# Side chains at the interface of a minibinder and an ArsR-type protein

The target was a bacterial HTH arsR-type domain-containing protein: MIKSTAQQFPLSESQIALIARALADSRRFRILIQIGDSEQALPCAEVLKVHPVSAATVSHHTKELERAGLIATLREGKYASFMIQREVLHAYARQLMQI

The starting design was a 69-residue minibinder: SEDKVRFIGPLLRELARGPAEARRVARRFLRQLREIRESDDSEEEKDARREFLLGRVAGLVLVFLLDSQ

Predicted starting complex, target first:
């Protein structure tokens, strides 16, 4: 871990790399914007309405975003909804401003 | 590779609309893109470096889009 700055940068180096990789796809970035624009958890069906991609493709992108810690997935029966993790995104942006 | 470069341009424009430190960071990103292009790295390594840089730029722009608008 970064010795002298660990308490100022709560994200690990591995998590920073995961976030950077997750954000480096234009479709995935646009999906994340849609999720973040919603004040409530955004249903997967709403993502499918906006983006001309398959449900499997949406599932792949949202799993990458979840693995990076950028979204949380909420499940109600067979349906999934997504909520952006603003604290993670702000920590990431803060650390980018320092480097 | 070309798609990622086309993606980064609009993101840099958004940073240029931000405060002075965001504009300075955008200028640093442009220098880093130039350094990658001019390096002796393989195409595979250049692509990896551009991918990482794009993720950094996208993250900063996303914060601006969601919180300051």
């Amino acid at each position: 871990m970064i010795k002298s700055t660990a308490q100022q940068f709560p994200l690990s180096e591995s998590q920073i790399a995961l976030i950077a990789r997750a954000l480096a796809d234009s479709r995935r970035f646009r999906i994340l914007i849609q999720i973040g624009d919603s004040e409530q958890a955004l249903p997967c069906a709403e993502v499918l309405k906006v983006h001309p991609v398959s449900a499997a493709t949406v599932s792949h992108h949202t799993k990458e975003l979840e693995r990076a810690g950028l979204i949380a997935t909420l499940r109600e029966g067979k349906y999934a909804s997504f909520m952006i993790q603003r604290e993670v995104l702000h920590a990431y942006a803060r650390q980018l401003m320092q480097i | 590779s070309e798609d990622k470069v086309r993606f980064i341009g609009p993101l840099l424009r958004e940073l240029a609309r931000g405060p002075a430190e965001a504009r300075r960071v955008a200028r640093r990103f442009l220098r880093q893109l130039r350094e990658i292009r001019e390096s002796d790295d393989s195409e595979e390594e250049k692509d990896a470096r551009r991918e990482f840089l794009l993720g950094r730029v996208a993250g900063l722009v996303l914060v601006f889009l969601l919180d300051s608008q």

The site on the target was mostly helical and largely nonpolar. One part included Ala20, Leu23, Ala24, Phe29 and Ile33, and the other Leu89, His90, Tyr92, Ala93, Leu96 and Met97. The binder laid helix 3 across both, with helix 1 reaching target Phe29 and helix 2 reaching target Met97.

All structures and outcomes here were computed, and binding was never measured. Each round made substitutions in the binder, starting from the best design so far, and was judged against that design.

## Helix 3 and its neighbours, from target Phe29 to Met97

Round 1 combined Leu60Gly and Val63Leu in helix 3, and the pair was predicted to be tolerated. Leu60 had rested against target Ala93 and Met97, whereas glycine only grazed Met97. Leu63 kept the valine's contacts with target His90 and Ala93 but lost Leu89. Either the lost packing mattered little or the changes offset each other. Neither was kept.

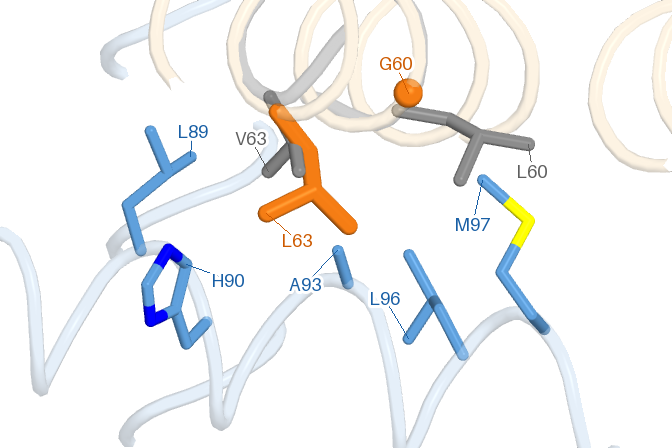
Val63Leu and Leu60Gly, with old side chains in gray, new ones in orange, and target Leu89, His90, Ala93, Leu96 and Met97 in blue. Dashes in these pictures mark polar contacts in a single prediction; the text follows the consensus of the predictions, so the two can differ.

With Leu11Glu in helix 1 and Leu60Phe in round 2, predicted affinity decreased. Leu11 had lain against target Phe29, and Leu60 against target Ala93 and Met97, but the variant could not be placed reliably. A charge beside an aromatic ring or extra bulk at position 60 could have been responsible.

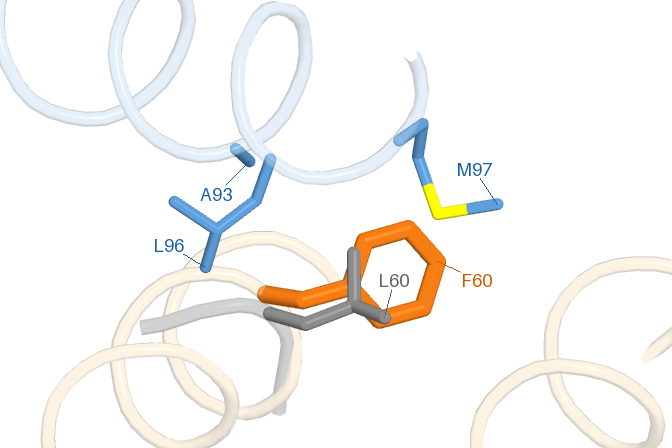
Leu60Phe beside target Ala93, Leu96 and Met97.

Phe7Ala, in round 3, left predicted affinity about level and was not retained. The helix 1 ring had covered target Asp25, Ser26 and Phe29, while alanine made no consistent contact. Binder Val61 picked up packing against target Phe29, which may have compensated.

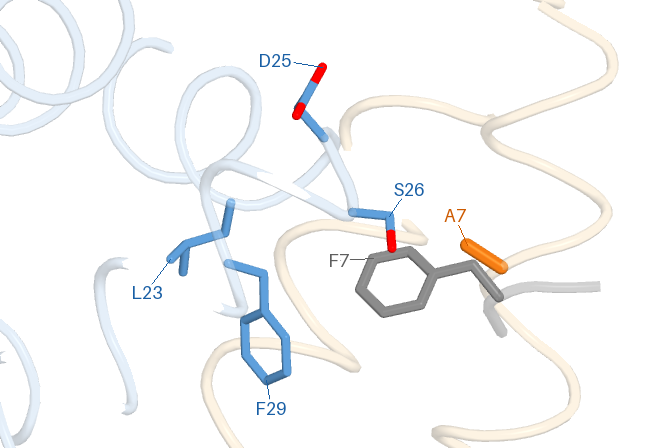
Phe7Ala with target Leu23, Asp25, Ser26 and Phe29.

Round 4 paired Gly59Val with Val63Tyr in helix 3 and was predicted to be damaging. Gly59 had just brushed target Leu23, Leu89 and Tyr92, and Val63 had met target Leu89, His90 and Ala93. No dependable binding mode emerged. Both substitutions added bulk, so crowding was plausible at either position.

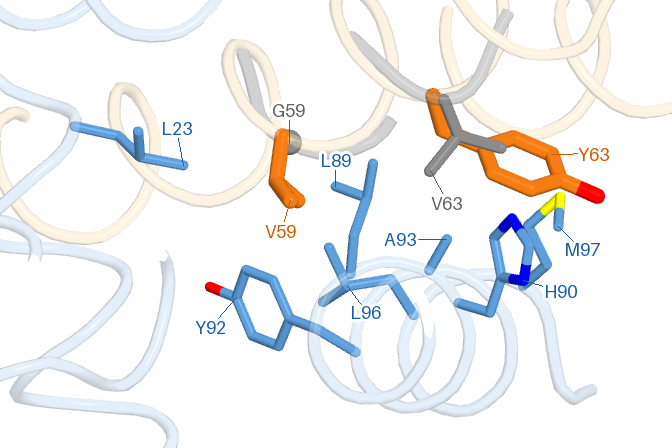
Val63Tyr and Gly59Val among target Leu23, Leu89, His90, Tyr92 and Ala93.

In round 5, Val63Arg was predicted to be tolerated. Arginine kept only target Ala93 of the valine's partners, while binder Gln69 gained a hydrogen bond to target Asp37. Position 63 seemed open enough for a flexible side chain to carry its charge toward solvent. The starting design remained the best so far.

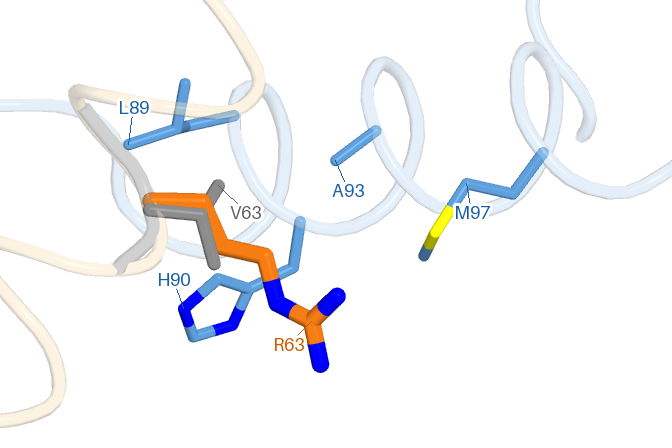
Val63Arg near target Leu89, His90, Ala93 and Met97.

Val25Pro in helix 2 and Ala58Gly in helix 3 came together in round 6, and predicted affinity decreased sharply. Val25 had lightly touched target Met97, and Ala58 had sat against target Phe29. The variant's placement was uncertain. Proline breaks helical hydrogen bonding and glycine loosens a helix, so either could have undermined the binder's shape.

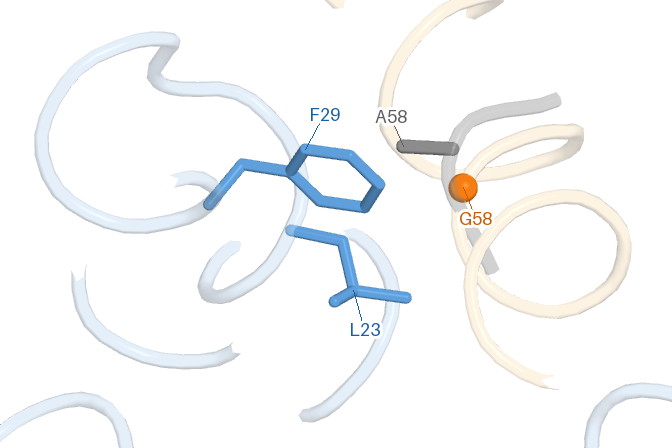
Ala58Gly next to target Leu23 and Phe29.

Round 7 tested Gly55Ile alone, which was predicted to be damaging. The backbone of this helix 3 glycine had formed a hydrogen bond with target Tyr92, and with isoleucine no convincing complex was found. Such a close approach probably left no room for a branched side chain.

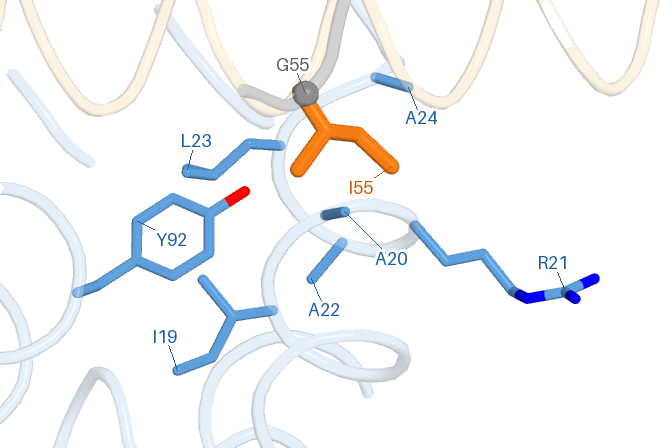
Gly55Ile laid onto the earlier design's pose, with target Ala20, Leu23, Ala24 and Tyr92.

Predicted affinity decreased with Gly59Met in round 8. Glycine's light contacts with target Leu23, Leu89 and Tyr92 might suggest a cavity to fill, yet the methionine variant had no well-defined position on the target. More likely, the absence of a side chain let helix 3 lie close, which would also fit the round containing Gly59Val.

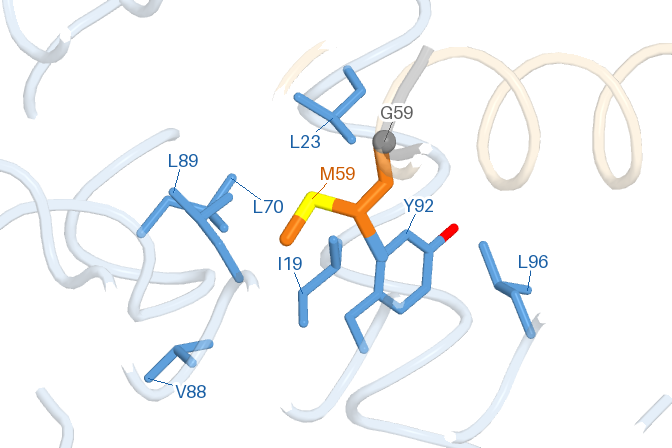
Gly59Met among target Ile19, Leu23, Leu89, Tyr92 and Leu96.

## Along helix 3, near target Ile33, His90 and Leu96

Round 9 introduced Val25Met in helix 2 and Leu62Ala in helix 3, and predicted affinity increased. The longer Met25 packed against target Met97, which valine had hardly reached. Ala62 kept target Phe29 and Leu89 but gave up Leu32 and Ile33. Binder Leu65 and Leu66 now met target Ile33, while binder Asp67 stopped packing against target His90.

Better nonpolar reach from helix 2, a closer seating of helix 3, or both could explain the gain. The pair was carried forward as the best design so far.

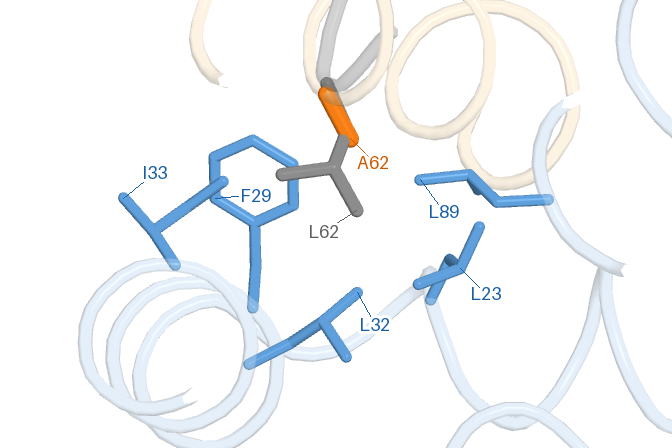
Leu62Ala with target Leu23, Phe29, Leu32, Ile33 and Leu89.

Asp67Gln, near the end of helix 3, was predicted to be neutral in round 10 and was left behind. Aspartate's hydrogen bond to target His90 disappeared, and glutamine found no lasting partner. Binder Leu60 also lost target Ala93, and binder Ala62 lost target Phe29. The hydrogen bond apparently contributed little, as is common where water competes for polar groups.

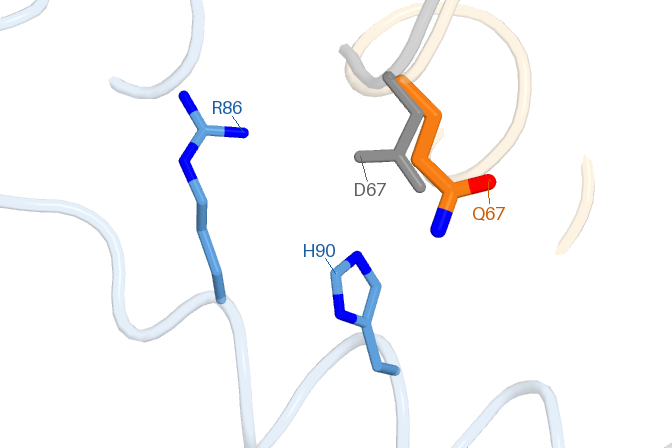
Asp67Gln near target Arg86 and His90.

Round 11, Gly55Val with Ala58Ile, was predicted to be severely damaging. Gly55 had made its backbone bond to target Tyr92, and Ala58 had fitted against target Leu23 and Phe29. The new contacts could not be assigned with confidence. Branched side chains a turn apart probably pushed helix 3 off the surface, although the share due to Ala58Ile was unresolved.

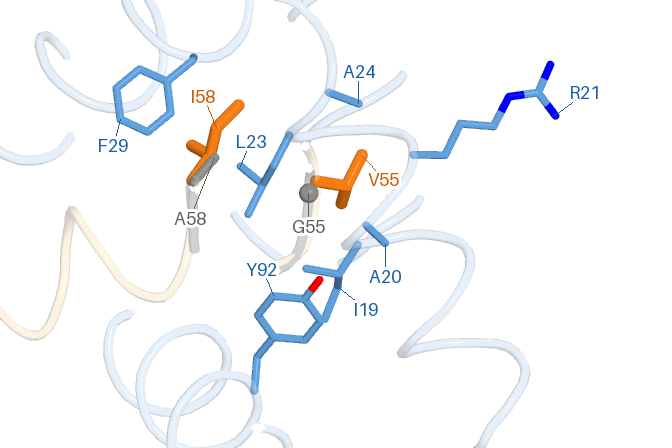
Gly55Val and Ala58Ile laid onto the earlier design's pose, with target Ala20, Leu23, Ala24, Phe29 and Tyr92.

In round 12, Arg56Ser in helix 3 was predicted to be advantageous. Serine preserved both the backbone hydrogen bond to target Tyr92 and the packing against target Leu96. Elsewhere, binder Glu51 gained contact with target Arg21, and binder Ala62 lost target Phe29. These contacts did not clearly explain the gain, though removing a long, charged side chain from nonpolar surroundings may have helped. Ser56 joined the best design so far.

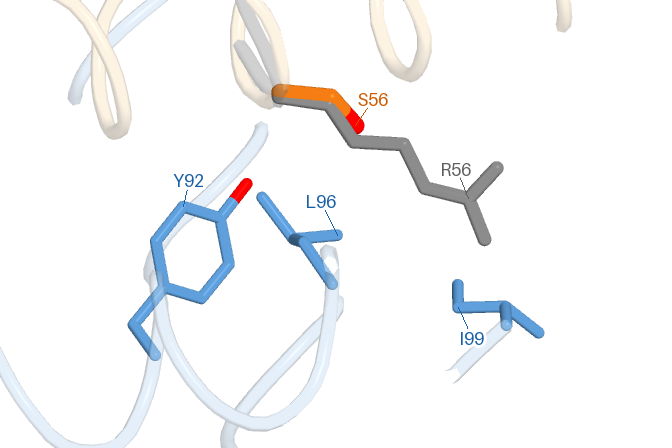
Arg56Ser beside target Tyr92, Leu96 and Ile99.

Leu65Arg followed in round 13, late in helix 3, and predicted affinity increased. Leucine had touched target Ile33, whereas arginine lay against target Phe29. Arginine can offer an aromatic ring both its aliphatic stem and a cation–π interaction, which may have suited this spot. Binder Arg28 also gained a hydrogen bond to the backbone of target Leu96, while binder Glu51 left target Arg21. Arg65 was carried forward.

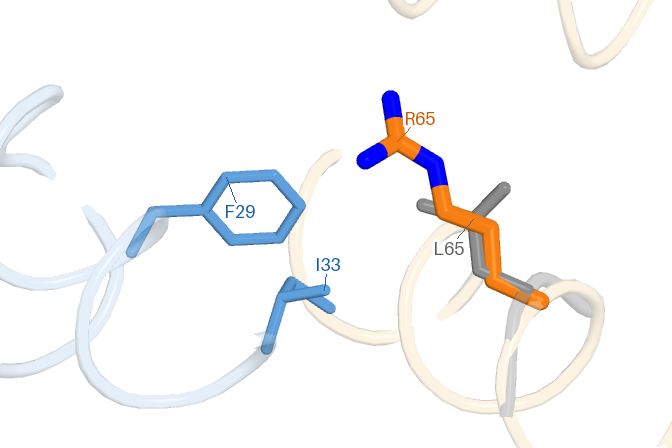
Leu65Arg with target Phe29 and Ile33.

## The flanks at target Met97 and Phe29

Round 14 tried Leu60Val, with little change in predicted affinity. Leucine had spanned target Ala93, Leu96 and Met97, but the shorter valine held no regular contact, and binder Glu51 lost target Ala24. As in round 1, the packing at position 60 appeared dispensable. Leucine stayed.

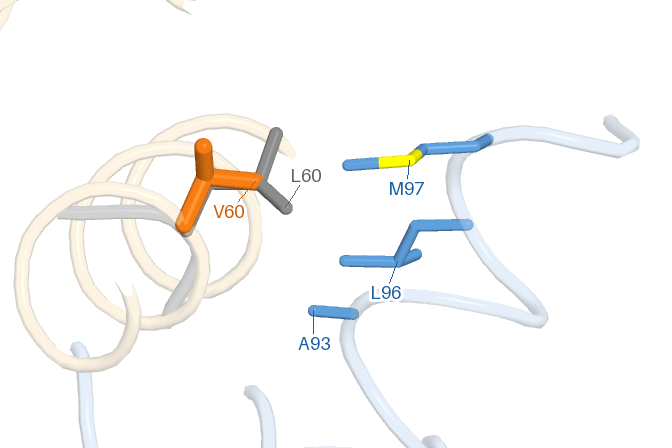
Leu60Val facing target Ala93, Leu96 and Met97.

Leu11Glu, alone in round 15, caused a large decrease in predicted affinity. Glutamate still lay against target Phe29, as leucine had, so the explanation probably lay in chemistry. A carboxylate is costly to strip of water and makes a poor partner for the face of an aromatic ring. This substitution could also have accounted for round 2.

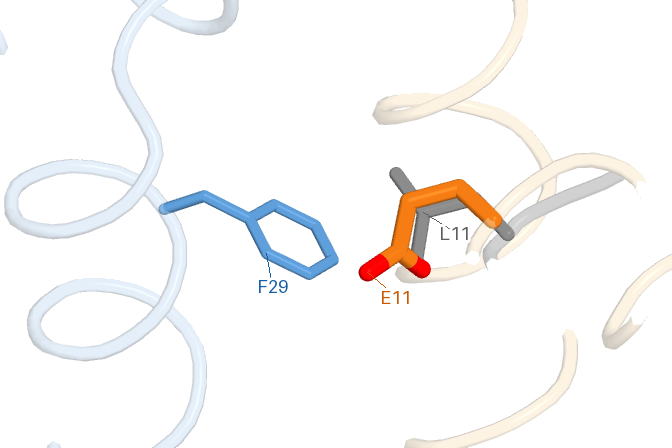
Leu11Glu beside target Phe29.

Leu30Ala in helix 2 and Leu60Val were predicted to be tolerated together in round 16. Neither residue at position 30 engaged the target steadily, and Val60 retained only target Met97. Binder Arg28 gained a hydrogen bond to that methionine's backbone and binder Phe64 packed against it, perhaps compensating, while binder Glu51 lost target Ala24. The pair was not adopted.

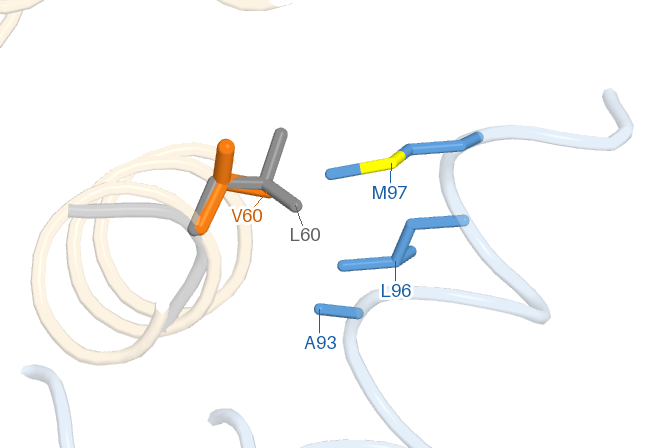
Leu60Val with target Ala93, Leu96 and Met97.

Round 17 combined Ala62Gly and Arg65Phe, and predicted affinity decreased. Ala62 had rested on target Leu89, while glycine only skimmed target Phe29, Ile33 and Leu89. Phe65 met target Ile33 in place of Phe29, and binder Leu66 lost target Asp37. A looser helix, the missing arginine contact, or both may have been the cause.

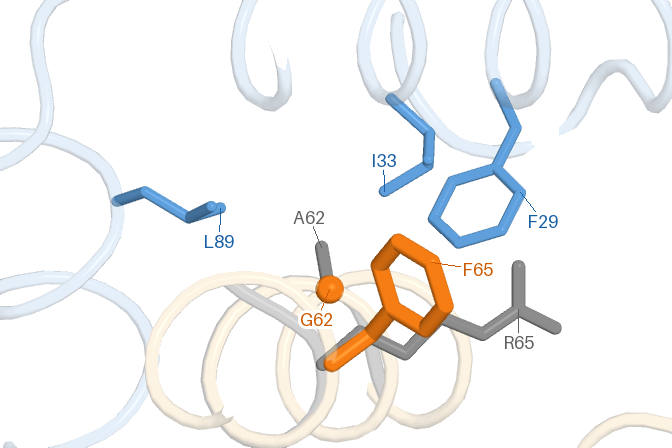
Ala62Gly and Arg65Phe near target Phe29, Ile33 and Leu89.

In round 18, Phe7Met with Arg65Ile was predicted to be damaging. Met7 kept the ring's contacts with target Asp25, Ser26 and Phe29, while position 65 switched from target Phe29 to Ile33. Binder Ala62 regained target Phe29, but binder Arg28, Glu51 and Leu66 lost their respective contacts with target Leu96, Ala24 and Asp37. Since position 7 had earlier accepted alanine, losing Arg65 was the likelier cause, though it was not isolated here.

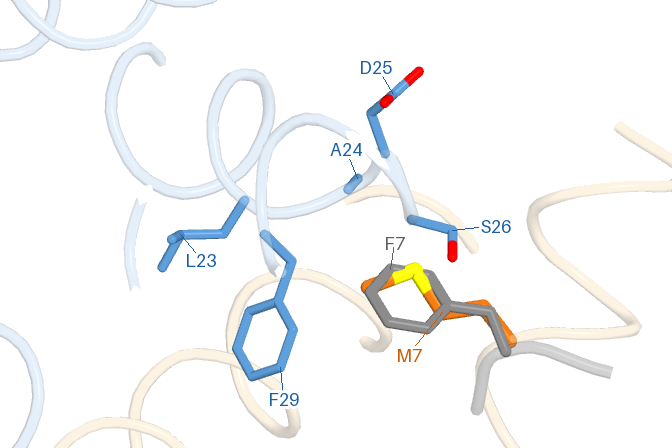
Phe7Met with target Leu23, Ala24, Asp25, Ser26 and Phe29.

## The whole interface

The best design overall came from round 13. It carried Val25Met, Arg56Ser, Leu62Ala and Leu65Arg, had a confidently modelled interface, and was predicted to bind far better than the starting design.

Its sequence was: SEDKVRFIGPLLRELARGPAEARRMARRFLRQLREIRESDDSEEEKDARREFLLGSVAGLVAVFRLDSQ

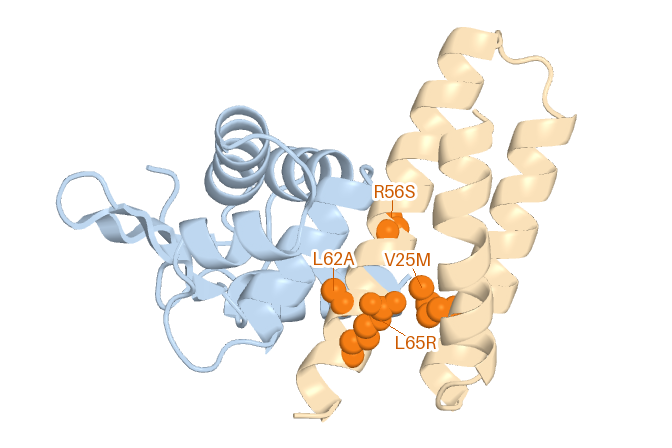
The whole final complex, with the target in pale blue, the binder in pale orange, and side chains that differ from the start as orange spheres.

The predictions favored a binder helix lying close against target Leu23, Phe29, Leu89 and Tyr92, with small residues facing that surface. That meant glycine at binder positions 55 and 59, and serine over arginine at 56. Alanine at 58 and 62 fitted the same pattern, although both positions were changed only in pairs.

Around that core, the predictions favored flanking target Phe29 with a nonpolar leucine at binder position 11 and an arginine at 65. Methionine at 25, reaching target Met97, was favored together with Ala62. Binder positions 7, 60, 63 and 67 could give up contacts at little predicted cost. The clearest things to avoid were bulk at 55 or 59 and a negative charge at 11. Paired substitutions also cautioned against proline at 25, glycine at 58 or 62, isoleucine at 58, and a hydrophobic replacement for Arg65.